# Tuning a minibinder against methylmalonyl-CoA epimerase

Target, methylmalonyl-CoA epimerase: MKLEHIGIAVKDLAASNELFASLLGRAHYKIEAVESEGVSTSFFMAGESKIELLEASRADSPIAKFIEKRGEGIHHLAFEVEDIEAEMKRLQAEGYRLLNETPKRGADNKLICFLHPKSSNGVLVELCQSIKD

Starting minibinder: GDDDSDDEDDADFLERMRAFFAQLRILRRNGIPDRLLRFFLNMFRNQLRSNGASESVKAEYSARYRAFLNQ

All structures and outcomes here were predicted by computer, and none was confirmed by experiment.

## Arg16Lys + Ala19Gly + Gln47Asp

With Arg16Lys + Ala19Gly + Gln47Asp, the modelled interface deteriorated relative to the starting design. In the binder's first helix, Lys16 lay against target Arg70 as arginine had, but Gly19 lost alanine's contact with target Gly122. In the second helix, Gln47 had touched target Arg70 and Gly71 and hydrogen-bonded to the Arg70 backbone, whereas the shorter Asp47 only grazed Arg70. Lost packing, or glycine's tendency to loosen a helix, may have been responsible.

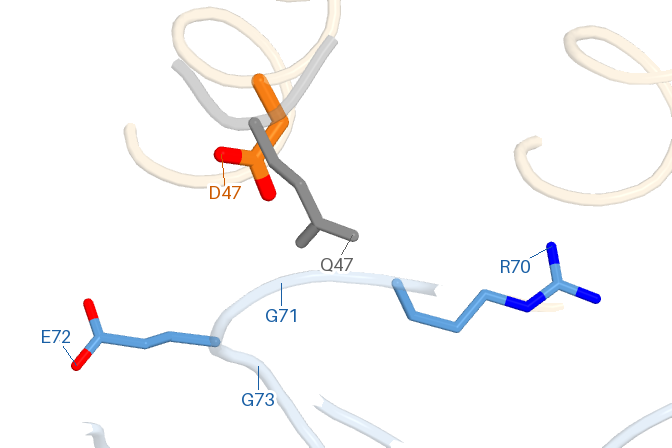
Gln47Asp beside target Arg70, Gly71, Glu72 and Gly73, with the old side chain gray, the new one orange and target residues blue. Only one of the repeated predictions is pictured each time, with dashes for its possible hydrogen bonds; the discussion ignores those that don't recur across predictions.

## Phe20Ile + Ile26Phe + Leu36Glu

Phe20Ile + Ile26Phe + Leu36Glu made the modelled interface deteriorate sharply, leaving no reliable binding pose. Binder Phe20 had hardly reached the target, but Ile26 had rested on the strand residues Leu77 and Phe79 of the target, and Leu36 on its helical Leu23. Glutamate brought a charge to a greasy surface, a plausible cost, although the bulkier Phe26 could also have interfered.

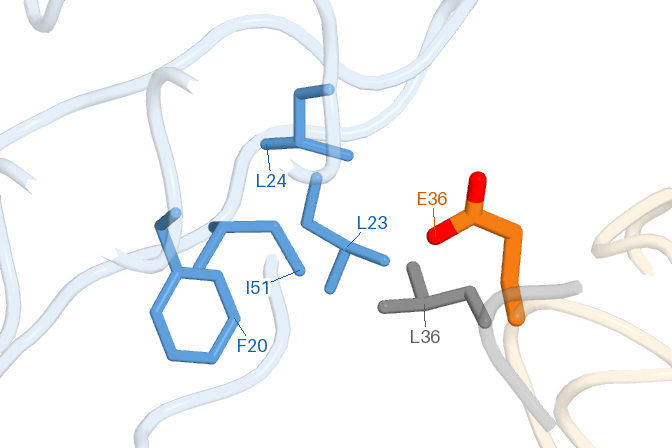
Leu36Glu, overlaid on the earlier pose, with target Phe20, Leu23, Leu24 and Ile51.

## Leu27His + Leu36Met + Met43Lys

After Leu27His + Leu36Met + Met43Lys, the modelled interface deteriorated severely and the binder could not be placed with confidence. Binder Leu27 had sat against target Ile6 and Leu77, and Met43 against the target's Glu72 and Gly73. Methionine kept position 36 nonpolar, so suspicion fell more on histidine and lysine, which must shed water to pack closely.

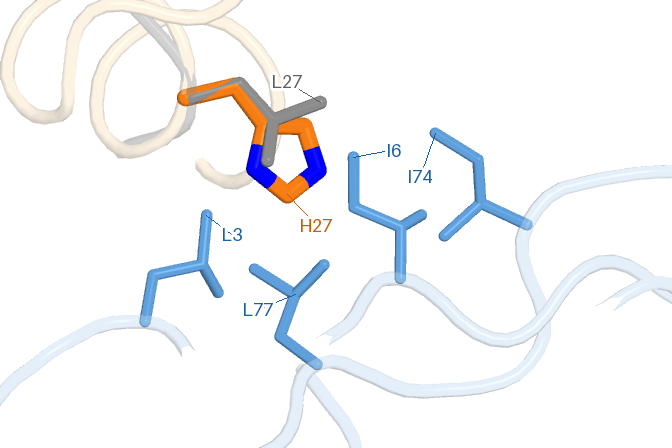
Leu27His, overlaid on the earlier pose, with target Leu3, Ile6, Ile74 and Leu77.

## Arg16Ile + Leu27Phe + Phe39Leu

Arg16Ile + Leu27Phe + Phe39Leu caused a large deterioration of the modelled interface, with no dependable pose. Binder Arg16 had met target Arg70, and Phe39 had covered Leu19, Phe20 and Leu23 on a target helix. All the new side chains were hydrophobic, so shape may have mattered: a ring could crowd position 27, while leucine could underfill position 39.

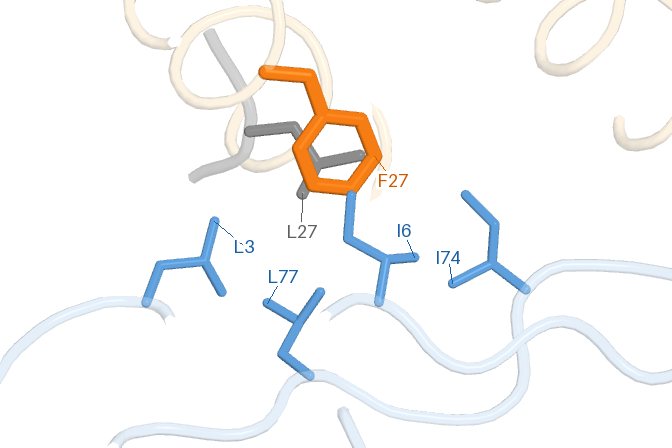
Leu27Phe with target Leu3, Ile6, Ile74 and Leu77.

## Arg16Glu + Ala22Ile + Gln47Ala

With Arg16Glu + Ala22Ile + Gln47Ala, the modelled interface improved. Binder Arg16 had held its positive charge near target Arg70, and Glu16 formed a salt bridge there instead. In the same helix, Ala22 had only brushed target Val123, while the larger Ile22 settled against both Asn121 and Val123 in that loop.

Binder Ala47 gave up the hydrogen bond to the target backbone, so that bond was evidently dispensable in this combination. Charge pairing and added packing were both plausible contributors. This mutant became the best design so far, and its changes were carried forward.

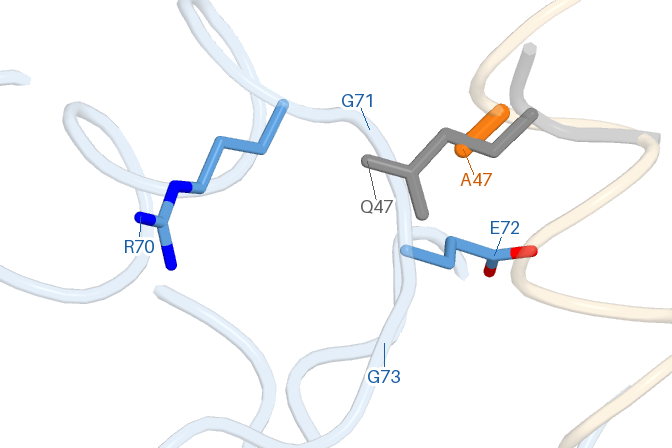
Gln47Ala with target Arg70, Gly71, Glu72 and Gly73.

## Glu16Asp + Gln23Leu + Phe39Leu

Glu16Asp + Gln23Leu + Phe39Leu left the modelled interface greatly deteriorated against the best design so far. Binder Asp16 kept the salt bridge to target Arg70 but no longer packed there. Binder Leu23, in the first helix, matched glutamine's contacts with target Ile74, Leu77 and Val123. Binder Leu39 fell short of target Leu23, Ile22 left target Val123, and Ile26 left target Phe79, suggesting a looser fit overall.

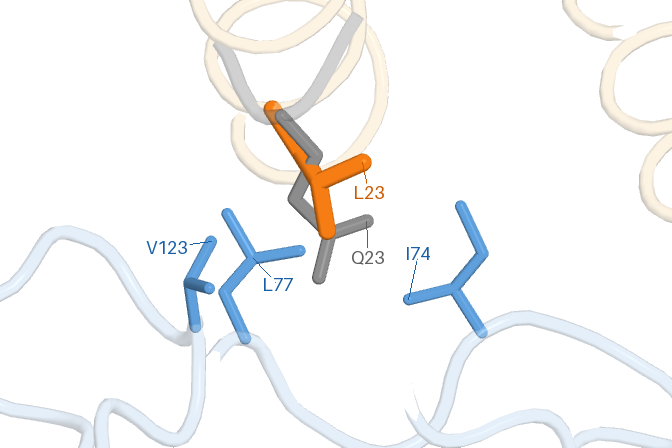
Gln23Leu with target Ile74, Leu77 and Val123.

## Glu16Arg + Gln23Met + Arg35Gln

Under Glu16Arg + Gln23Met + Arg35Gln, the modelled interface was essentially unchanged. Binder Met23 preserved glutamine's contacts, and Gln35, in the second helix, kept both arginine's packing on target Leu23 and its hydrogen bond to that residue's backbone. Binder Arg16 again faced the like charge of target Arg70, so either the salt bridge mattered little or another change offset its loss. These changes were not kept.

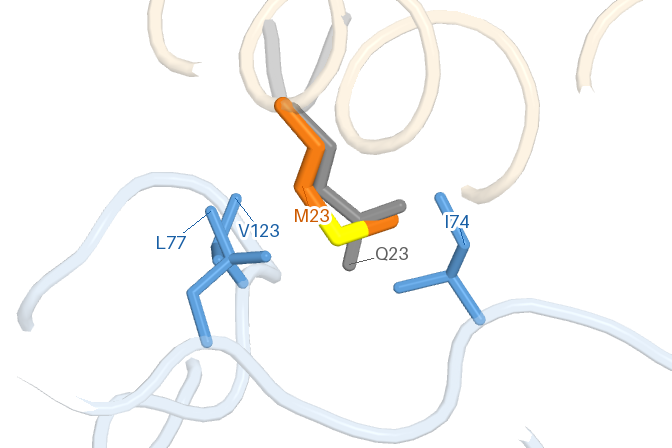
Gln23Met with target Ile74, Leu77 and Val123.

## Gln23Val + Phe39Ile + Met43Arg

Gln23Val + Phe39Ile + Met43Arg brought a steep deterioration, and the modelled interface had no trustworthy pose. Valine and isoleucine branch close to the backbone, suit helices less well and reach less far than the residues they replaced. In the best design so far, binder Met43 also touched target Ile8, a nonpolar neighbour that probably suited arginine poorly.

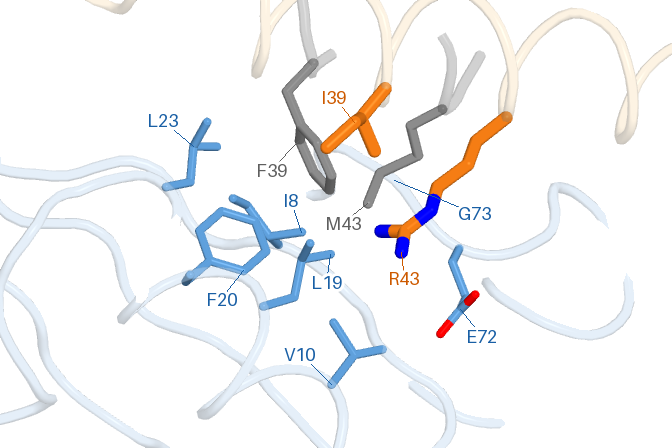
Met43Arg and Phe39Ile with target Ile8, Leu19, Phe20, Leu23, Glu72 and Gly73.

## Leu27Phe + Leu36Phe + Phe40Tyr

With Leu27Phe + Leu36Phe + Phe40Tyr, the modelled interface deteriorated so far that the binder's placement was uncertain. Binder Leu27 had met target Ile6 and Leu77, Leu36 target Ile51, and Phe40 target Ile6, Ile8 and Ile74. Each replacement was larger, so crowding against the target's strands was a reasonable explanation.

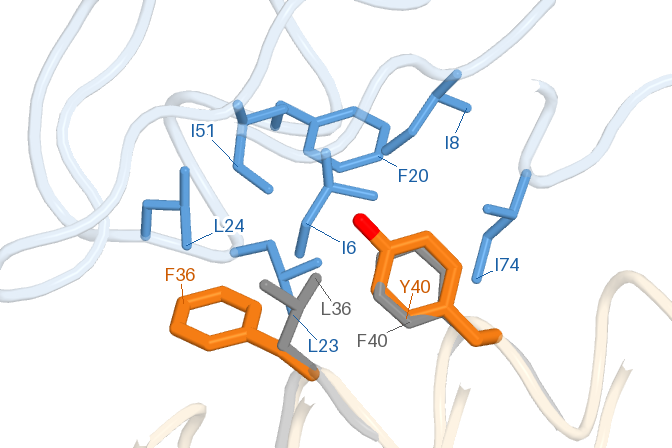
Phe40Tyr and Leu36Phe, overlaid on the earlier pose, with target Ile6, Ile8, Phe20, Leu23, Ile51 and Ile74.

## Gln23Thr + Leu27Lys + Phe39Gln

Gln23Thr + Leu27Lys + Phe39Gln produced a major deterioration of the modelled interface, and no credible pose emerged. Threonine shortened binder position 23, while lysine and glutamine put polar groups where Leu27 and Phe39 had covered the target's hydrophobic strands and helix. Burying such groups without partners is generally costly.

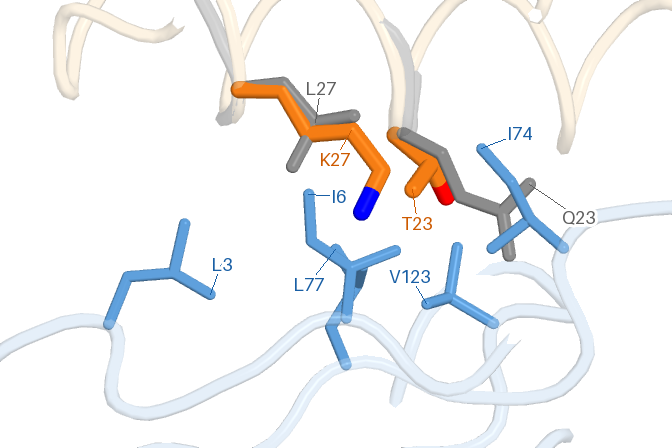
Leu27Lys and Gln23Thr, overlaid on the earlier pose, with target Leu3, Ile6, Ile74, Leu77 and Val123.

## Glu16Ala + Asn30Gln + Met43Asn

Following Glu16Ala + Asn30Gln + Met43Asn, the modelled interface deteriorated markedly. Binder Ala16 lost the salt bridge to target Arg70. Gln30, in the binder's first helix, kept asparagine's contact with target Leu3 and added a hydrogen bond to its backbone. Binder Asn43 bonded to the backbone of target Glu72 but lost methionine's packing on Ile8, Glu72 and Gly73. The new hydrogen bonds apparently could not make up for the losses.

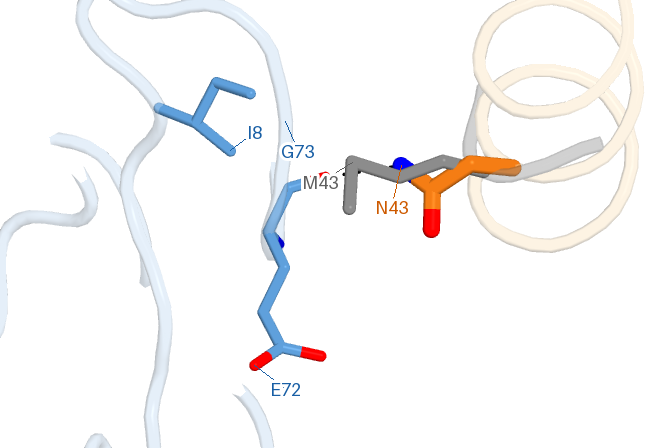
Met43Asn with target Ile8, Glu72 and Gly73.

## Ala19Leu + Phe39Arg + Ala47His

Ala19Leu + Phe39Arg + Ala47His led to a large deterioration of the modelled interface. Binder Leu19 reached target Val123 as well as Gly122, but Ile22 lost its hold on that loop, perhaps displaced by its bigger neighbour. Binder Arg39 brought a charge to the hydrophobic helix and lost contact with target Phe20. His47 restored a hydrogen bond to the backbone of target Arg70, without rescuing the mutant.

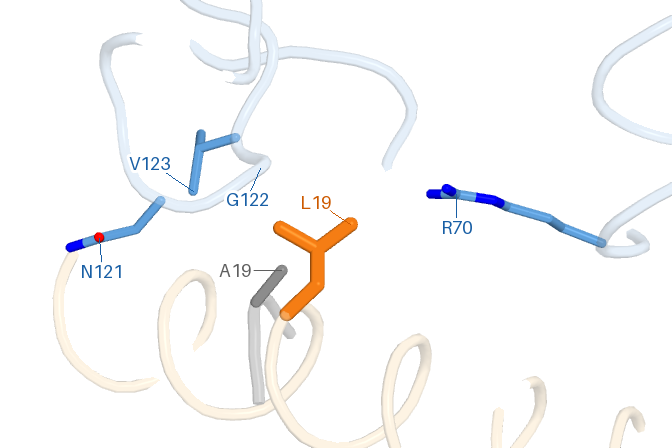
Ala19Leu with target Arg70, Asn121, Gly122 and Val123.

## Ile32Met + Arg35Phe + Phe39Leu

With Ile32Met + Arg35Phe + Phe39Leu, the modelled interface deteriorated heavily. Ile32, in the loop between the binder's first and second helices, had touched target Leu3 and Ile6, whereas methionine reached only Ile6. Binder Phe35 stayed on target Leu23 but could not hydrogen-bond to its backbone, and Leu39 lost target Leu19. Coverage thus thinned at several places, which may have added up.

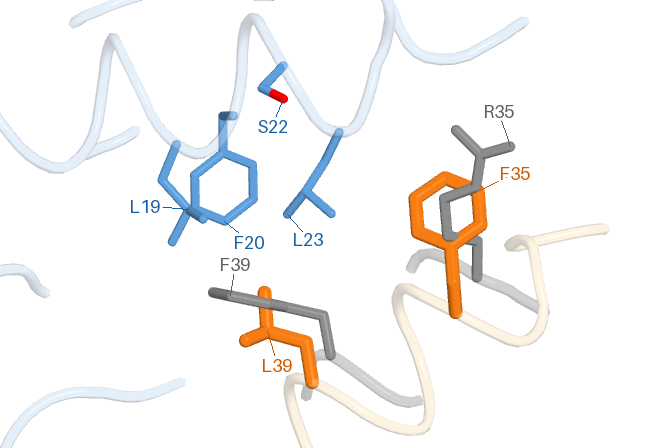
Phe39Leu and Arg35Phe with target Leu19, Phe20, Ser22 and Leu23.

## Asn30Val + Arg35Asn + Phe39Gln

Asn30Val + Arg35Asn + Phe39Gln caused the modelled interface to deteriorate substantially. Binder Val30 still touched target Leu3, while Asn35 kept the backbone hydrogen bond to target Leu23 but not the packing. Binder Gln39 lost target Leu19 and Phe20. Leu36 gained contact with that phenylalanine, but seemingly could not stand in for the missing ring.

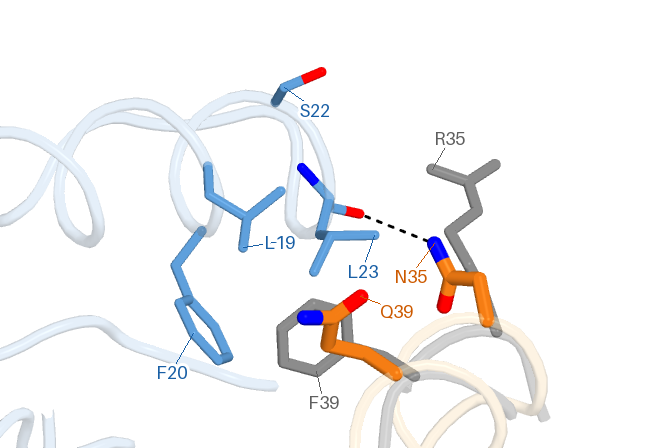
Phe39Gln and Arg35Asn with target Leu19, Phe20, Ser22 and Leu23.

## Arg35Trp + Met43Gln + Asn51Trp

After Arg35Trp + Met43Gln + Asn51Trp, the modelled interface deteriorated drastically, with no convincing pose. Asn51, in the binder's second helix, had hydrogen-bonded to the backbone of target Lys69 and Arg70. Tryptophan may have been too bulky there or at position 35, and Gln43 put a polar amide where methionine had met target Ile8.

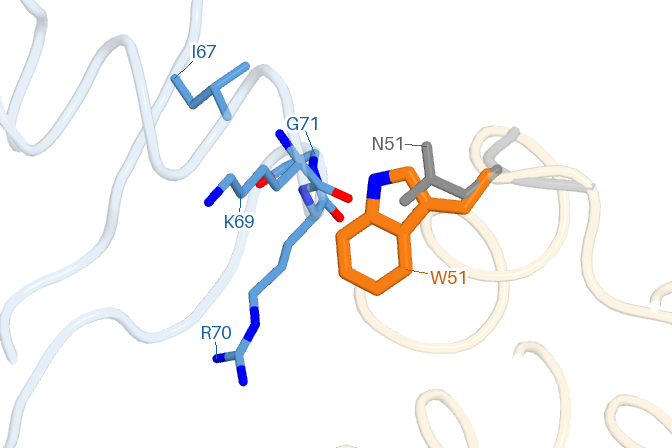
Asn51Trp, overlaid on the earlier pose, with target Ile67, Lys69, Arg70 and Gly71.

## Gln23Tyr + Arg35Met + Phe39Ile

Gln23Tyr + Arg35Met + Phe39Ile gave a badly deteriorated modelled interface. Binder Tyr23 kept glutamine's contacts, added target His76, and hydrogen-bonded to the backbone of target His75 and Leu124. However, binder Met35 lost the hydrogen bond to target Leu23, and Ile39 lost target Leu19 and Phe20. Losses along the target helix may have outweighed any benefit from tyrosine.

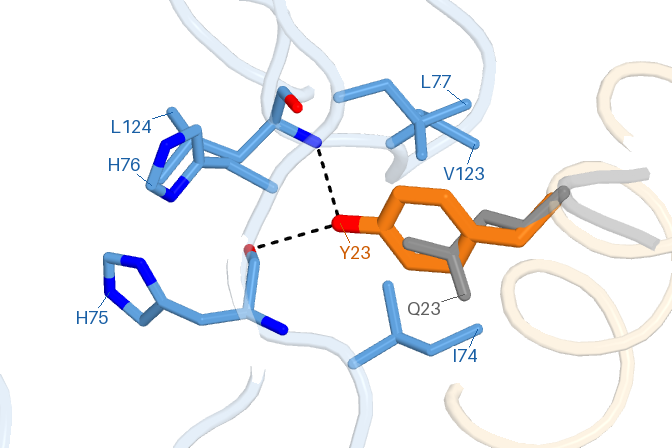
Gln23Tyr with target Ile74, His75, His76, Leu77, Val123 and Leu124.

## Asn46Arg + Ser50Glu + Asn51Leu

Asn46Arg + Ser50Glu + Asn51Leu, all in the binder's second helix, improved the modelled interface. Position 46 made no lasting target contact before or after. Ser50 had made none either, but the longer, negatively charged Glu50 formed a salt bridge with Lys11 in a target loop.

Binder Leu51 traded asparagine's backbone hydrogen bonds for packing against target Lys69 and Arg70, whose long side chains offer nonpolar surface below their charged tips. Either new interaction could explain the gain, which came despite Leu36 losing target Ile51. This mutant became the best design so far, with its changes carried forward.

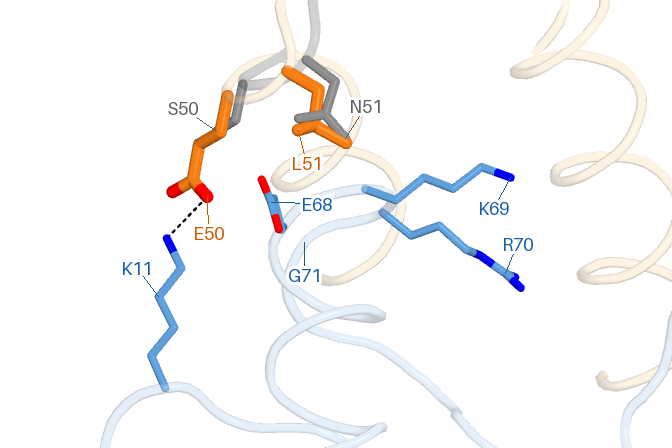
Asn51Leu and Ser50Glu with target Lys11, Glu68, Lys69, Arg70 and Gly71.

## Ala19Arg + Phe40Tyr + Glu50Gln

With Ala19Arg + Phe40Tyr + Glu50Gln, the modelled interface deteriorated sharply from the new best design so far, and no pose could be trusted. Arginine may not have fitted where binder Ala19 met target Gly122. Tyr40 added a hydroxyl where phenylalanine had sat among the target's isoleucines, and Gln50 removed the charge that had paired with target Lys11.

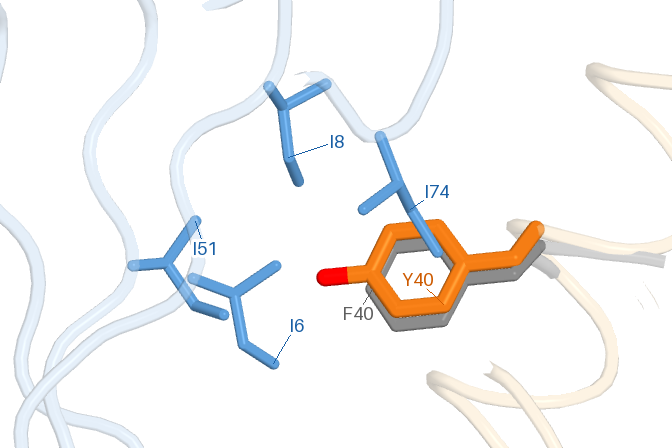
Phe40Tyr with target Ile6, Ile8, Ile51 and Ile74.

## Glu16Arg + Phe40Leu + Tyr61Ala

Glu16Arg + Phe40Leu + Tyr61Ala left the modelled interface about level. Binder Arg16 gave up the salt bridge to target Arg70 but hydrogen-bonded to the backbone of target Lys69. Leu40 kept target Ile8 and Ile74 and lost Ile6. Nearby packing rearranged, perhaps in compensation: binder Phe20 gained target Ile74 and Leu36 moved from target Leu23 to Ile51, though Phe39 lost target Leu19. Position 61, in the binder's third helix, had no stable target contact either way. These changes were not kept.

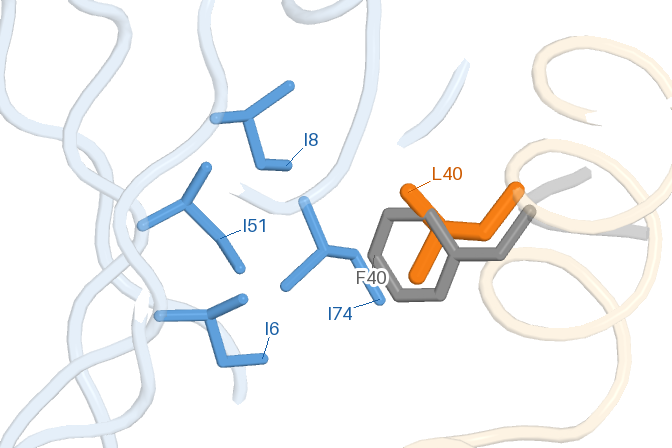
Phe40Leu with target Ile6, Ile8, Ile51 and Ile74.

## What the target wants from a binder

The best design overall carried Arg16Glu + Ala22Ile + Asn46Arg + Gln47Ala + Ser50Glu + Asn51Leu. Its interface was confidently predicted and improved on the starting design's.

Final sequence: GDDDSDDEDDADFLEEMRAFFIQLRILRRNGIPDRLLRFFLNMFRRALRELGASESVKAEYSARYRAFLNQ

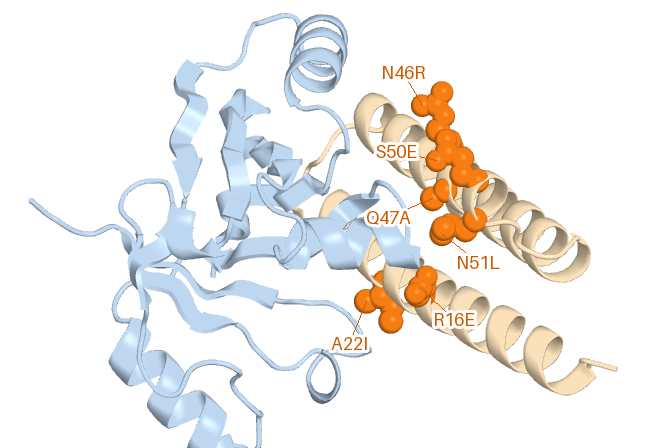
The final complex, with the target pale blue, the binder pale orange and side chains that differ from the start as orange spheres.

Because changes always came in groups, preferences at single positions remain inferences. The predictions favor a well-fitted hydrophobic core, with binder Ile26, Leu27, Ile32, Phe40 and Met43 on the target's strands, and Leu36 and Phe39 on its helix around Leu23. Every mutant that altered Leu27, Leu36, Phe39 or Met43 deteriorated greatly, even with nonpolar replacements at the first three. Position 40 accepted leucine, whereas both mutants with tyrosine fared poorly.

Around that core, the predictions favor a small alanine at binder position 19 and flexible, unbranched side chains at 23 (glutamine or methionine) and 35 (arginine or glutamine). At the edges, they favor Ile22 on the target's Asn121 and Val123, Leu51 on its Lys69 and Arg70, and Glu50 opposite its Lys11. Glu16 paired with target Arg70, although arginine was tolerated there too. The predictions argue against putting charges, polar groups or extra bulk into the core, and against giving up its packing to gain hydrogen bonds.